Q: The target is a tetratricopeptide repeat-containing protein from Bilateria: MEGKELKATLKLARDAIRAKEYKETLKHCKSILKHDKSNYNALVFVGVAAEGLEQPEQAIAAYRKATDIAPEQGLAWQGLCSFYEKADKEAYKADLAMVYEKLMHLCSE

The starting nanobody, numbered sequentially, is: EVQLVESGGGLVQTGDSLRLSCAASGSDFDIIAMAWFRQAPGKQRELVARVFSNGTTYYADFAKVRFTISRDTAKQTVYLQMSSLRPEDTAVYYCAVFGRTDNYWGQGTQVTVSS

The predicted pose of the binder on its target:
């Protein structure tokens, strides 16, 4: 899966997120990840969908994998930020502080 | 899509204050954070300040004393209050919105501080 097909499938996943259809989101992301297991946007969208399905361990794992793949890109860090802020802030205080510091220095485009 | 409209820039004198505004509008947003960046001629764009959805703020060192970021969640508007302006603050100031699946940037507003 490359080029136009990849772009279209990512768009379908993003549209599904906006419609809060998280199982549909995961279906599209799995299709992408079958071809490219390290696709950054697909992993970010897995994180978002897993959060929406109340699967916090899967969400954090997906976001963290995305930050390993492209630590300079902001969406995965923004996902971790949202996750930690919604969770027990006191339990994730150090993690949240690190994410805020990272986001302070990123130039997102 | 989110649209950003900045306002409040202009020509001022050293020591003056300005308040920049940026209103976000559109049909789609899980907003994580809103921010102001600036770019002076011949320089790279740099963060001025950021505010997260829970109200947490961060400032660049040059902005910590003289600038205040705030947001009005009901209007989806972010503000930058700039005081004690100096010629080195001259730049195009950009509003930015950071979401879960996308980021958005304004067109920028010029701030010029004369000596």
């Amino acid at each position: 899966m490359e080029g136009k097909e990849l772009k279209a499938t990512l768009k379908l996943a993003r549209d599904a997120i906006r419609a809060k259809e998280y199982k549909e989101t995961l279906k599209h992301c799995k299709s992408i990840l079958k071809h490219d297991k390290s696709n950054y946007n697909a992993l970010v969208f897995v994180g978002v969908a897993a959060e929406g399905l109340e699967q916090p361990e899967q969400a954090i794992a997906a976001y963290r994998k995305a930050t390993d793949i492209a630590p300079e890109q902001g969406l995965a860090w923004q996902g971790l930020c949202s996750f930690y802020e919604k969770a027990d802030k006191e339990a994730y205080k150090a993690d949240l502080a690190m994410v805020y510091e990272k986001l302070m220095h990123l130039c997102s485009e | 899509e989110v649209q950003l409209v900045e306002s409040g820039g202009g020509l001022v004198q050293t020591g003056d204050s300005l308040r920049l505004s940026c209103a976000a509008s559109g049909s789609d947003f899980d907003i994580i954070a809103m921010a102001w960046f600036r770019q002076a001629p011949g320089k790279q764009r740099e963060l001025v300040a950021r505010v997260f959805s829970n109200g947490t703020t961060y400032y660049a060192d040059f902005a910590k004393v003289r600038f205040t970021i705030s947001r009005d969640t009901a209007k989806q508007t972010v503000y930058l209050q700039m005081s004690s302006l100096r010629p080195e603050d001259t730049a195009v100031y950009y509003c930015a919105v950071f979401g879960r699946t996308d980021n958005y940037w304004g067109q920028g507003t010029q701030v010029t501080v004369s000596s």

A: All structures and binding outcomes here are predictions, untested by experiment.

Q: Does I32->T + N54->D + R100->Q cost us any binding?

A: Yes, predicted binding falls sharply. In the parent sequence, I32 rests on target Q78, C81 and S82, N54 lies against target E85, and R100 forms a salt bridge with target E51. The variant has no reliable placement, and blame cannot be divided.

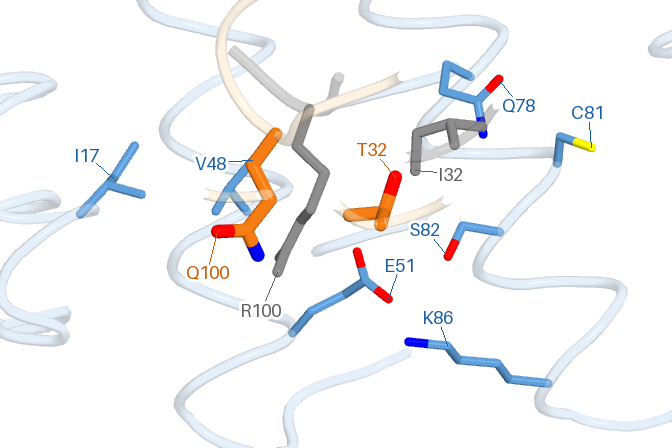
R100->Q and I32->T near target E51, Q78 and S82, with old side chains gray, new ones orange and target residues blue. Only one of the repeated predictions is pictured each time, with dashes for its possible hydrogen bonds; a bond that most other predictions lack is treated as absent in the text.

Q: Is S53->N + N54->G + D102->Y an improvement or a regression?

A: Neither; it is predicted to perform on par. The binder gives up S53's hydrogen bond to target E85 and D102's salt bridge to target R14, so neither seems essential here. The parent sequence stays.

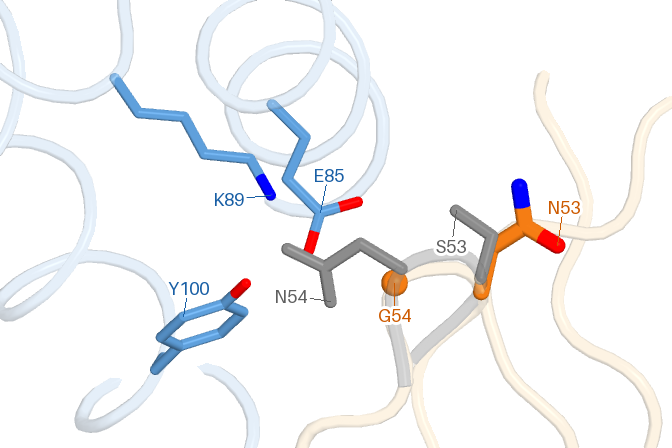
N54->G and S53->N near target E85 and Y100.

Q: Which binds more tightly, R100->Y + T101->E or the parent sequence?

A: The parent sequence, by a wide predicted margin. The variant finds no convincing pose. Removing the charge partner of target E51 while placing an acid beside hydrophobic target I17 and F45 may be responsible.

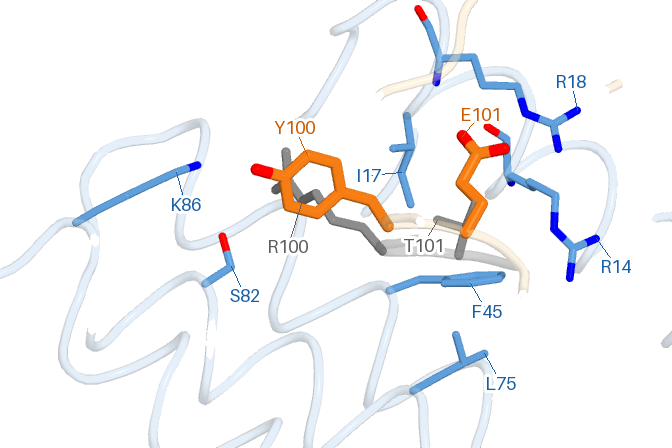
R100->Y + T101->E, laid onto the earlier pose, near target I17, F45 and K86.

Q: Does F52->L + Y58->N cost us anything?

A: No, it gains predicted binding and becomes the parent sequence. Binder L52 keeps target Y100 and L103 and trades target C81 for M104, which binder N58 only grazes. Smaller side chains may fit this helix better, though neither swap is tested alone.

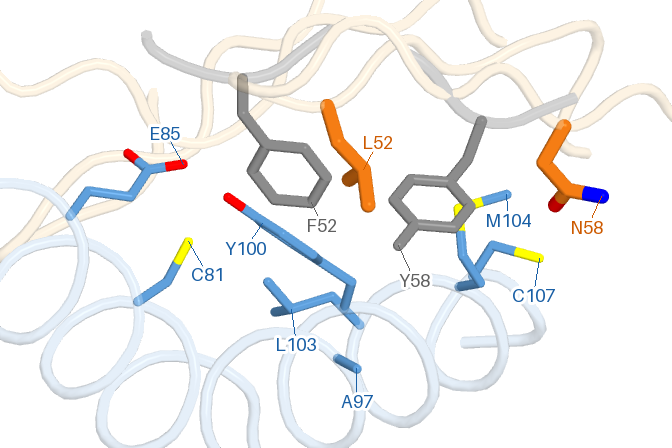
F52->L + Y58->N near target Y100, L103 and M104.

Q: Is T56->K a step forward or back?

A: Neither; computed binding is level, so it is not kept. Threonine and lysine both lean on target M104, suggesting a tolerant position.

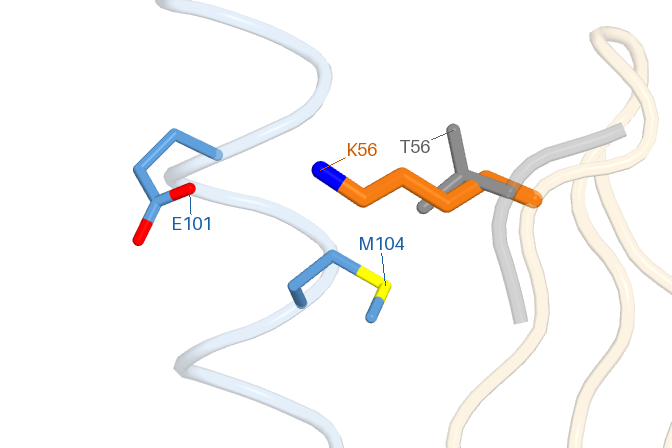
T56->K near target E101 and M104.

Q: Compare I32->E + N54->Y with the parent sequence: which binds better?

A: The parent sequence is predicted to be far tighter. Binder E32 hydrogen-bonds to target S82 but loses isoleucine's contact with target C81, while position 54 leaves target Y100 for K86. The whole pose shifts, perhaps because charge and bulk fit poorly here.

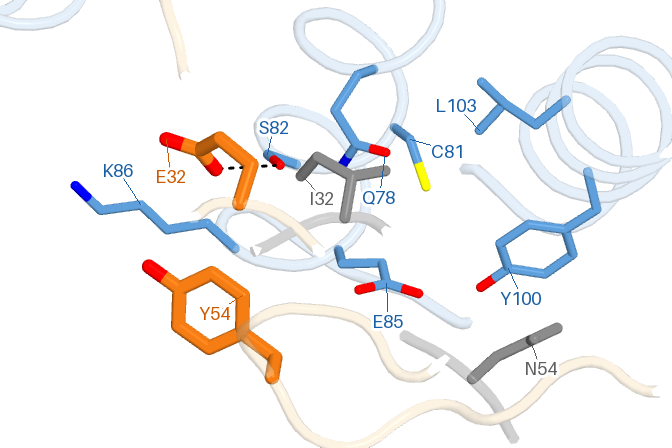
I32->E + N54->Y near target C81, S82, K86 and Y100.

Q: Does N54->E cost any binding?

A: Yes, the predicted loss is large. Asparagine rests on target Y100, whereas glutamate ends up near target E85 in a shifted pose. The two acids probably repel.

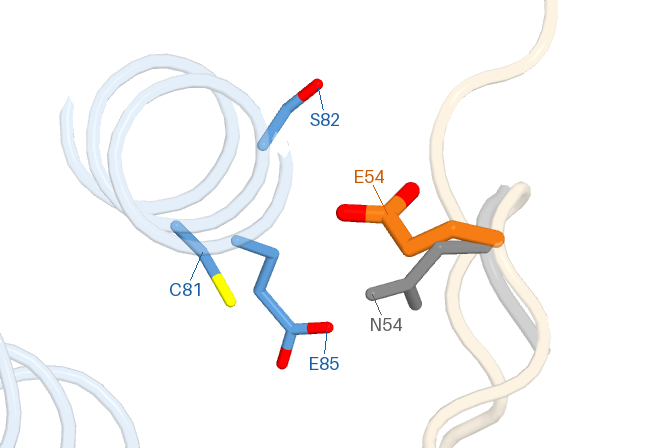
N54->E near target S82 and E85, with the old binder laid onto the new pose.

Q: Is R50->M an improvement or a regression?

A: A predicted improvement, and it carries forward. Arginine hydrogen-bonds to the backbone of target M104; methionine instead nestles against target M104 and C107, a patch that apparently prefers a nonpolar partner. Binder N58 also gains a hydrogen bond to target S108.

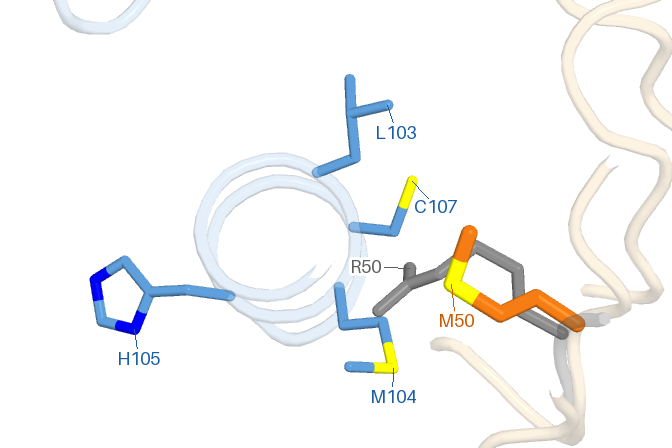
R50->M near target M104 and C107.

Q: Which holds the target better, D28->I + F98->Q or the parent sequence?

A: The predictions favor the parent sequence. Binder position 28 makes no lasting contact either way, while Q98 keeps target Q78 but loses target C107. The missing ring is the likelier cause.

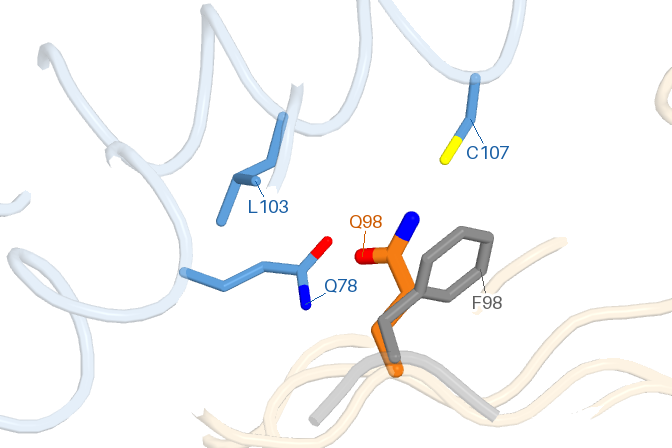
F98->Q near target Q78 and C107.

Q: Is there a cost to the reversal N58->Y?

A: Yes, modelled binding drops. Tyrosine still touches target M104 but loses the hydrogen bond to target S108, and binder L52 slips off target L103 and M104. A small polar residue seems to fit better.

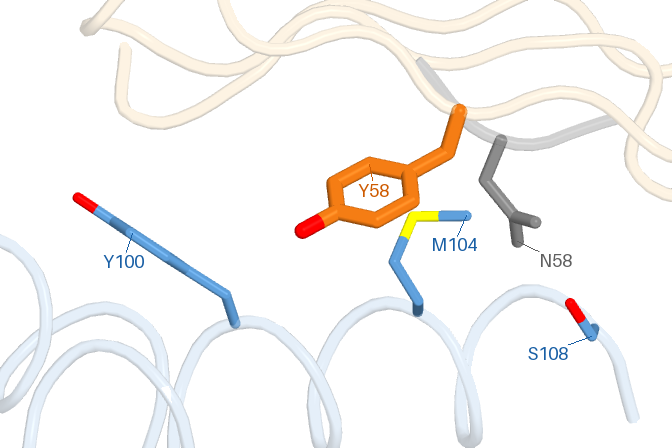
N58->Y near target M104 and S108.

Q: Is M50->L + T56->K + T101->I better or worse?

A: Better in predicted binding, and all three swaps join the parent sequence. Binder L50 and K56 keep their predecessors' contacts. I101 loses a backbone hydrogen bond to target R14 but extends packing from target I17 and F45 to R14, R18 and V48. That broader coverage plausibly explains the gain, though it is not isolated.

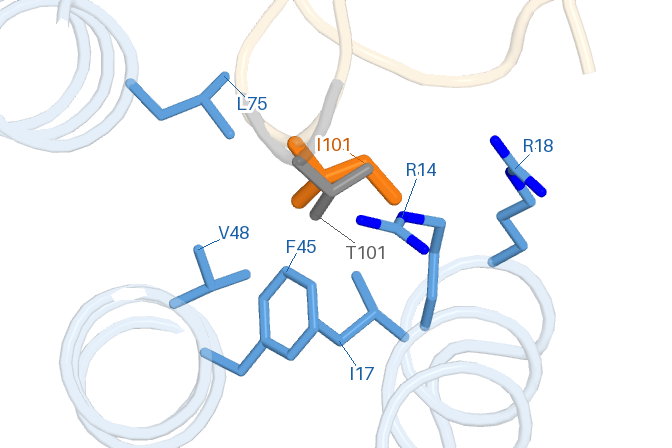
T101->I near target R14, I17, R18, F45 and V48.

Q: Between D30->G + L52->A and the parent sequence, which is tighter?

A: The parent sequence is expected to be much tighter. Glycine removes the salt bridge to target K86, and alanine reaches target Y100 but no longer M104. Binder F37 and L47 also lose target S108, despite new contacts elsewhere from binder F29.

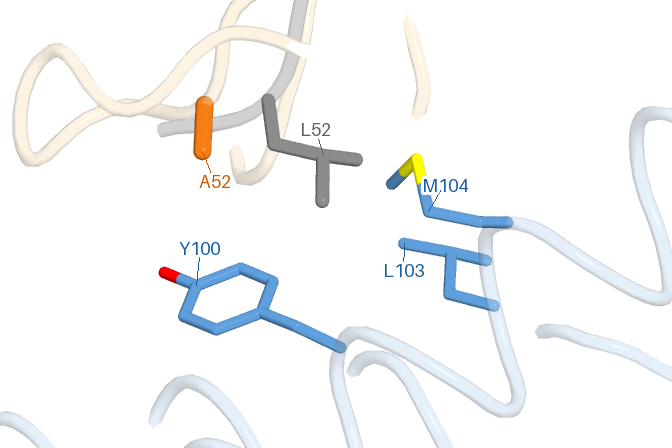
L52->A near target Y100 and M104.

Q: Does D30->N alone cost anything?

A: No, predicted binding holds, and the parent sequence stays. The bridge to target K86 disappears, and asparagine merely brushes target S82. That points toward L52->A in the previous loss, although glycine could also loosen the loop.

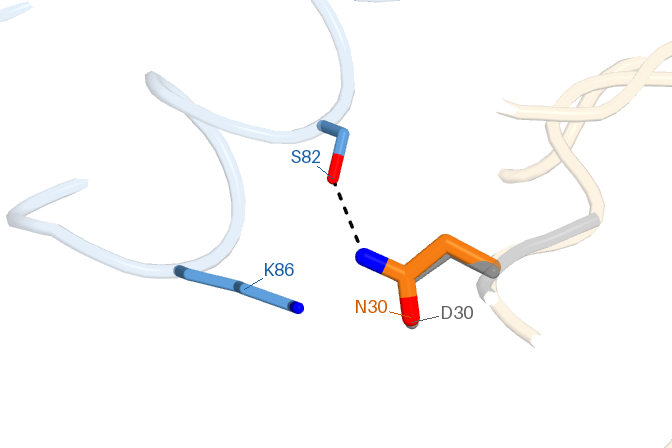
D30->N near target S82 and K86.

Q: Is N103->S an advance or a regression?

A: A large predicted regression. Asparagine hydrogen-bonds to target Q78, while serine hardly reaches it, probably being too short.

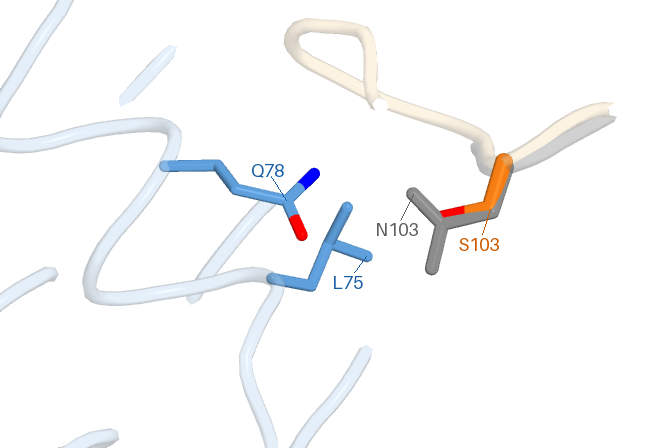
N103->S near target L75 and Q78.

Q: Which binds more tightly, F98->S + R100->S or the parent sequence?

A: The parent sequence, by far, in the predictions. Its F98 covers target C107, and R100 lies along target V48 and S82. With two serines no dependable pose emerges, presumably because too much packing surface is gone.

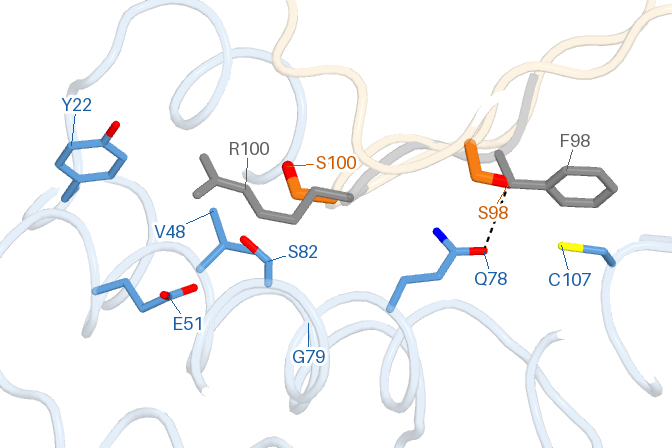
F98->S + R100->S near target V48, S82 and C107.

Q: Do we give up binding with F98->G + N103->E?

A: Yes, computed binding drops steeply. Glycine loses target C107, and glutamate loses the hydrogen bond to target Q78. Either could contribute.

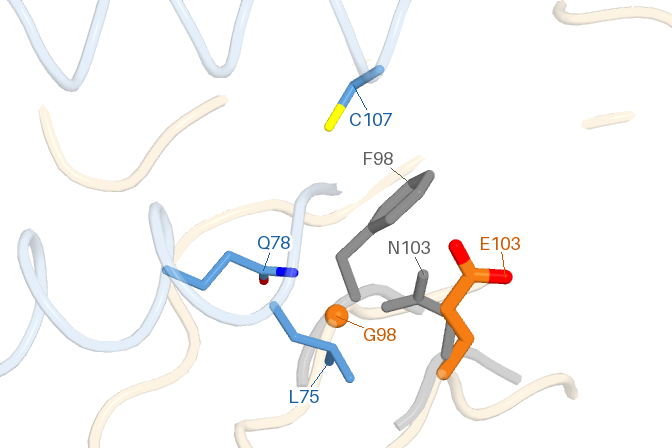
F98->G + N103->E near target Q78 and C107.

Q: Is F98->E by itself an improvement or a regression?

A: A severe predicted regression. Glutamate lies against target Q78 instead of C107, and binder F37 and N58 lose interactions with target S108. The ring may help seat this whole side of the nanobody.

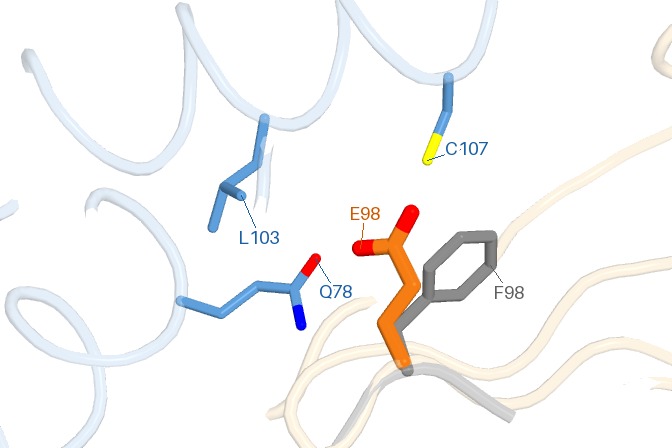
F98->E near target Q78, L103 and C107.

Q: Compare L52->S + R100->H + I101->V with the parent sequence: which is tighter?

A: The parent sequence, as modelled. Binder S52 and H100 gain hydrogen bonds to target E85 and S82, respectively, but serine abandons target Y100 and M104, and valine loses target R18 and V48. The new bonds apparently cannot repay the lost packing.

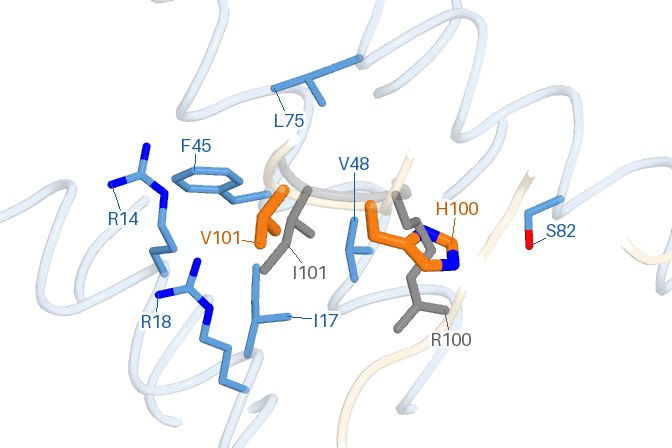
R100->H and I101->V near target R18, V48 and S82.

Q: Which design is best overall?

A: The one carrying R50->L + F52->L + T56->K + Y58->N + T101->I. Its interface is confidently modelled, and it is predicted to bind far better than the start: EVQLVESGGGLVQTGDSLRLSCAASGSDFDIIAMAWFRQAPGKQRELVALVLSNGKTNYADFAKVRFTISRDTAKQTVYLQMSSLRPEDTAVYYCAVFGRIDNYWGQGTQVTVSS

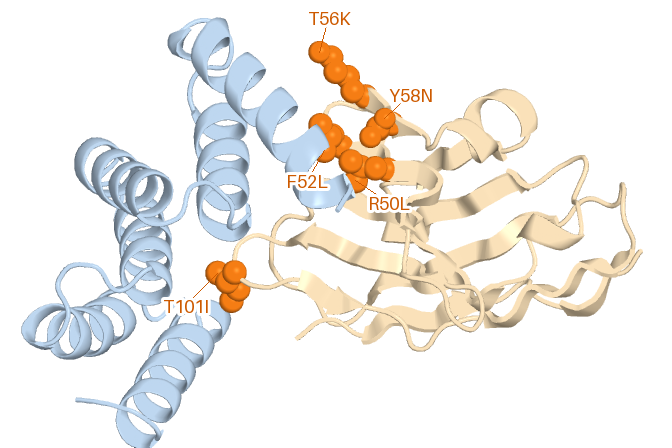
The final complex, with the target pale blue, the binder pale orange and changed side chains as orange spheres.

Q: What does this target want from a binder?

A: The predictions favor nonpolar packing on two patches. Target Y100, M104 and C107 suit leucine or methionine at binder position 50, leucine at 52 and phenylalanine at 98. Target I17, F45 and V48 appear to suit isoleucine at binder position 101. Between them, binder I32 covers target C81. Asparagine is favored at binder positions 103 and 58, hydrogen-bonding to target Q78 and S108, respectively.

Binder position 56 and the D30 salt bridge look more forgiving. The predictions argue against glutamate at binder positions 54 or 98, against shortening N103, and against trading the hydrophobic anchors for small or polar side chains.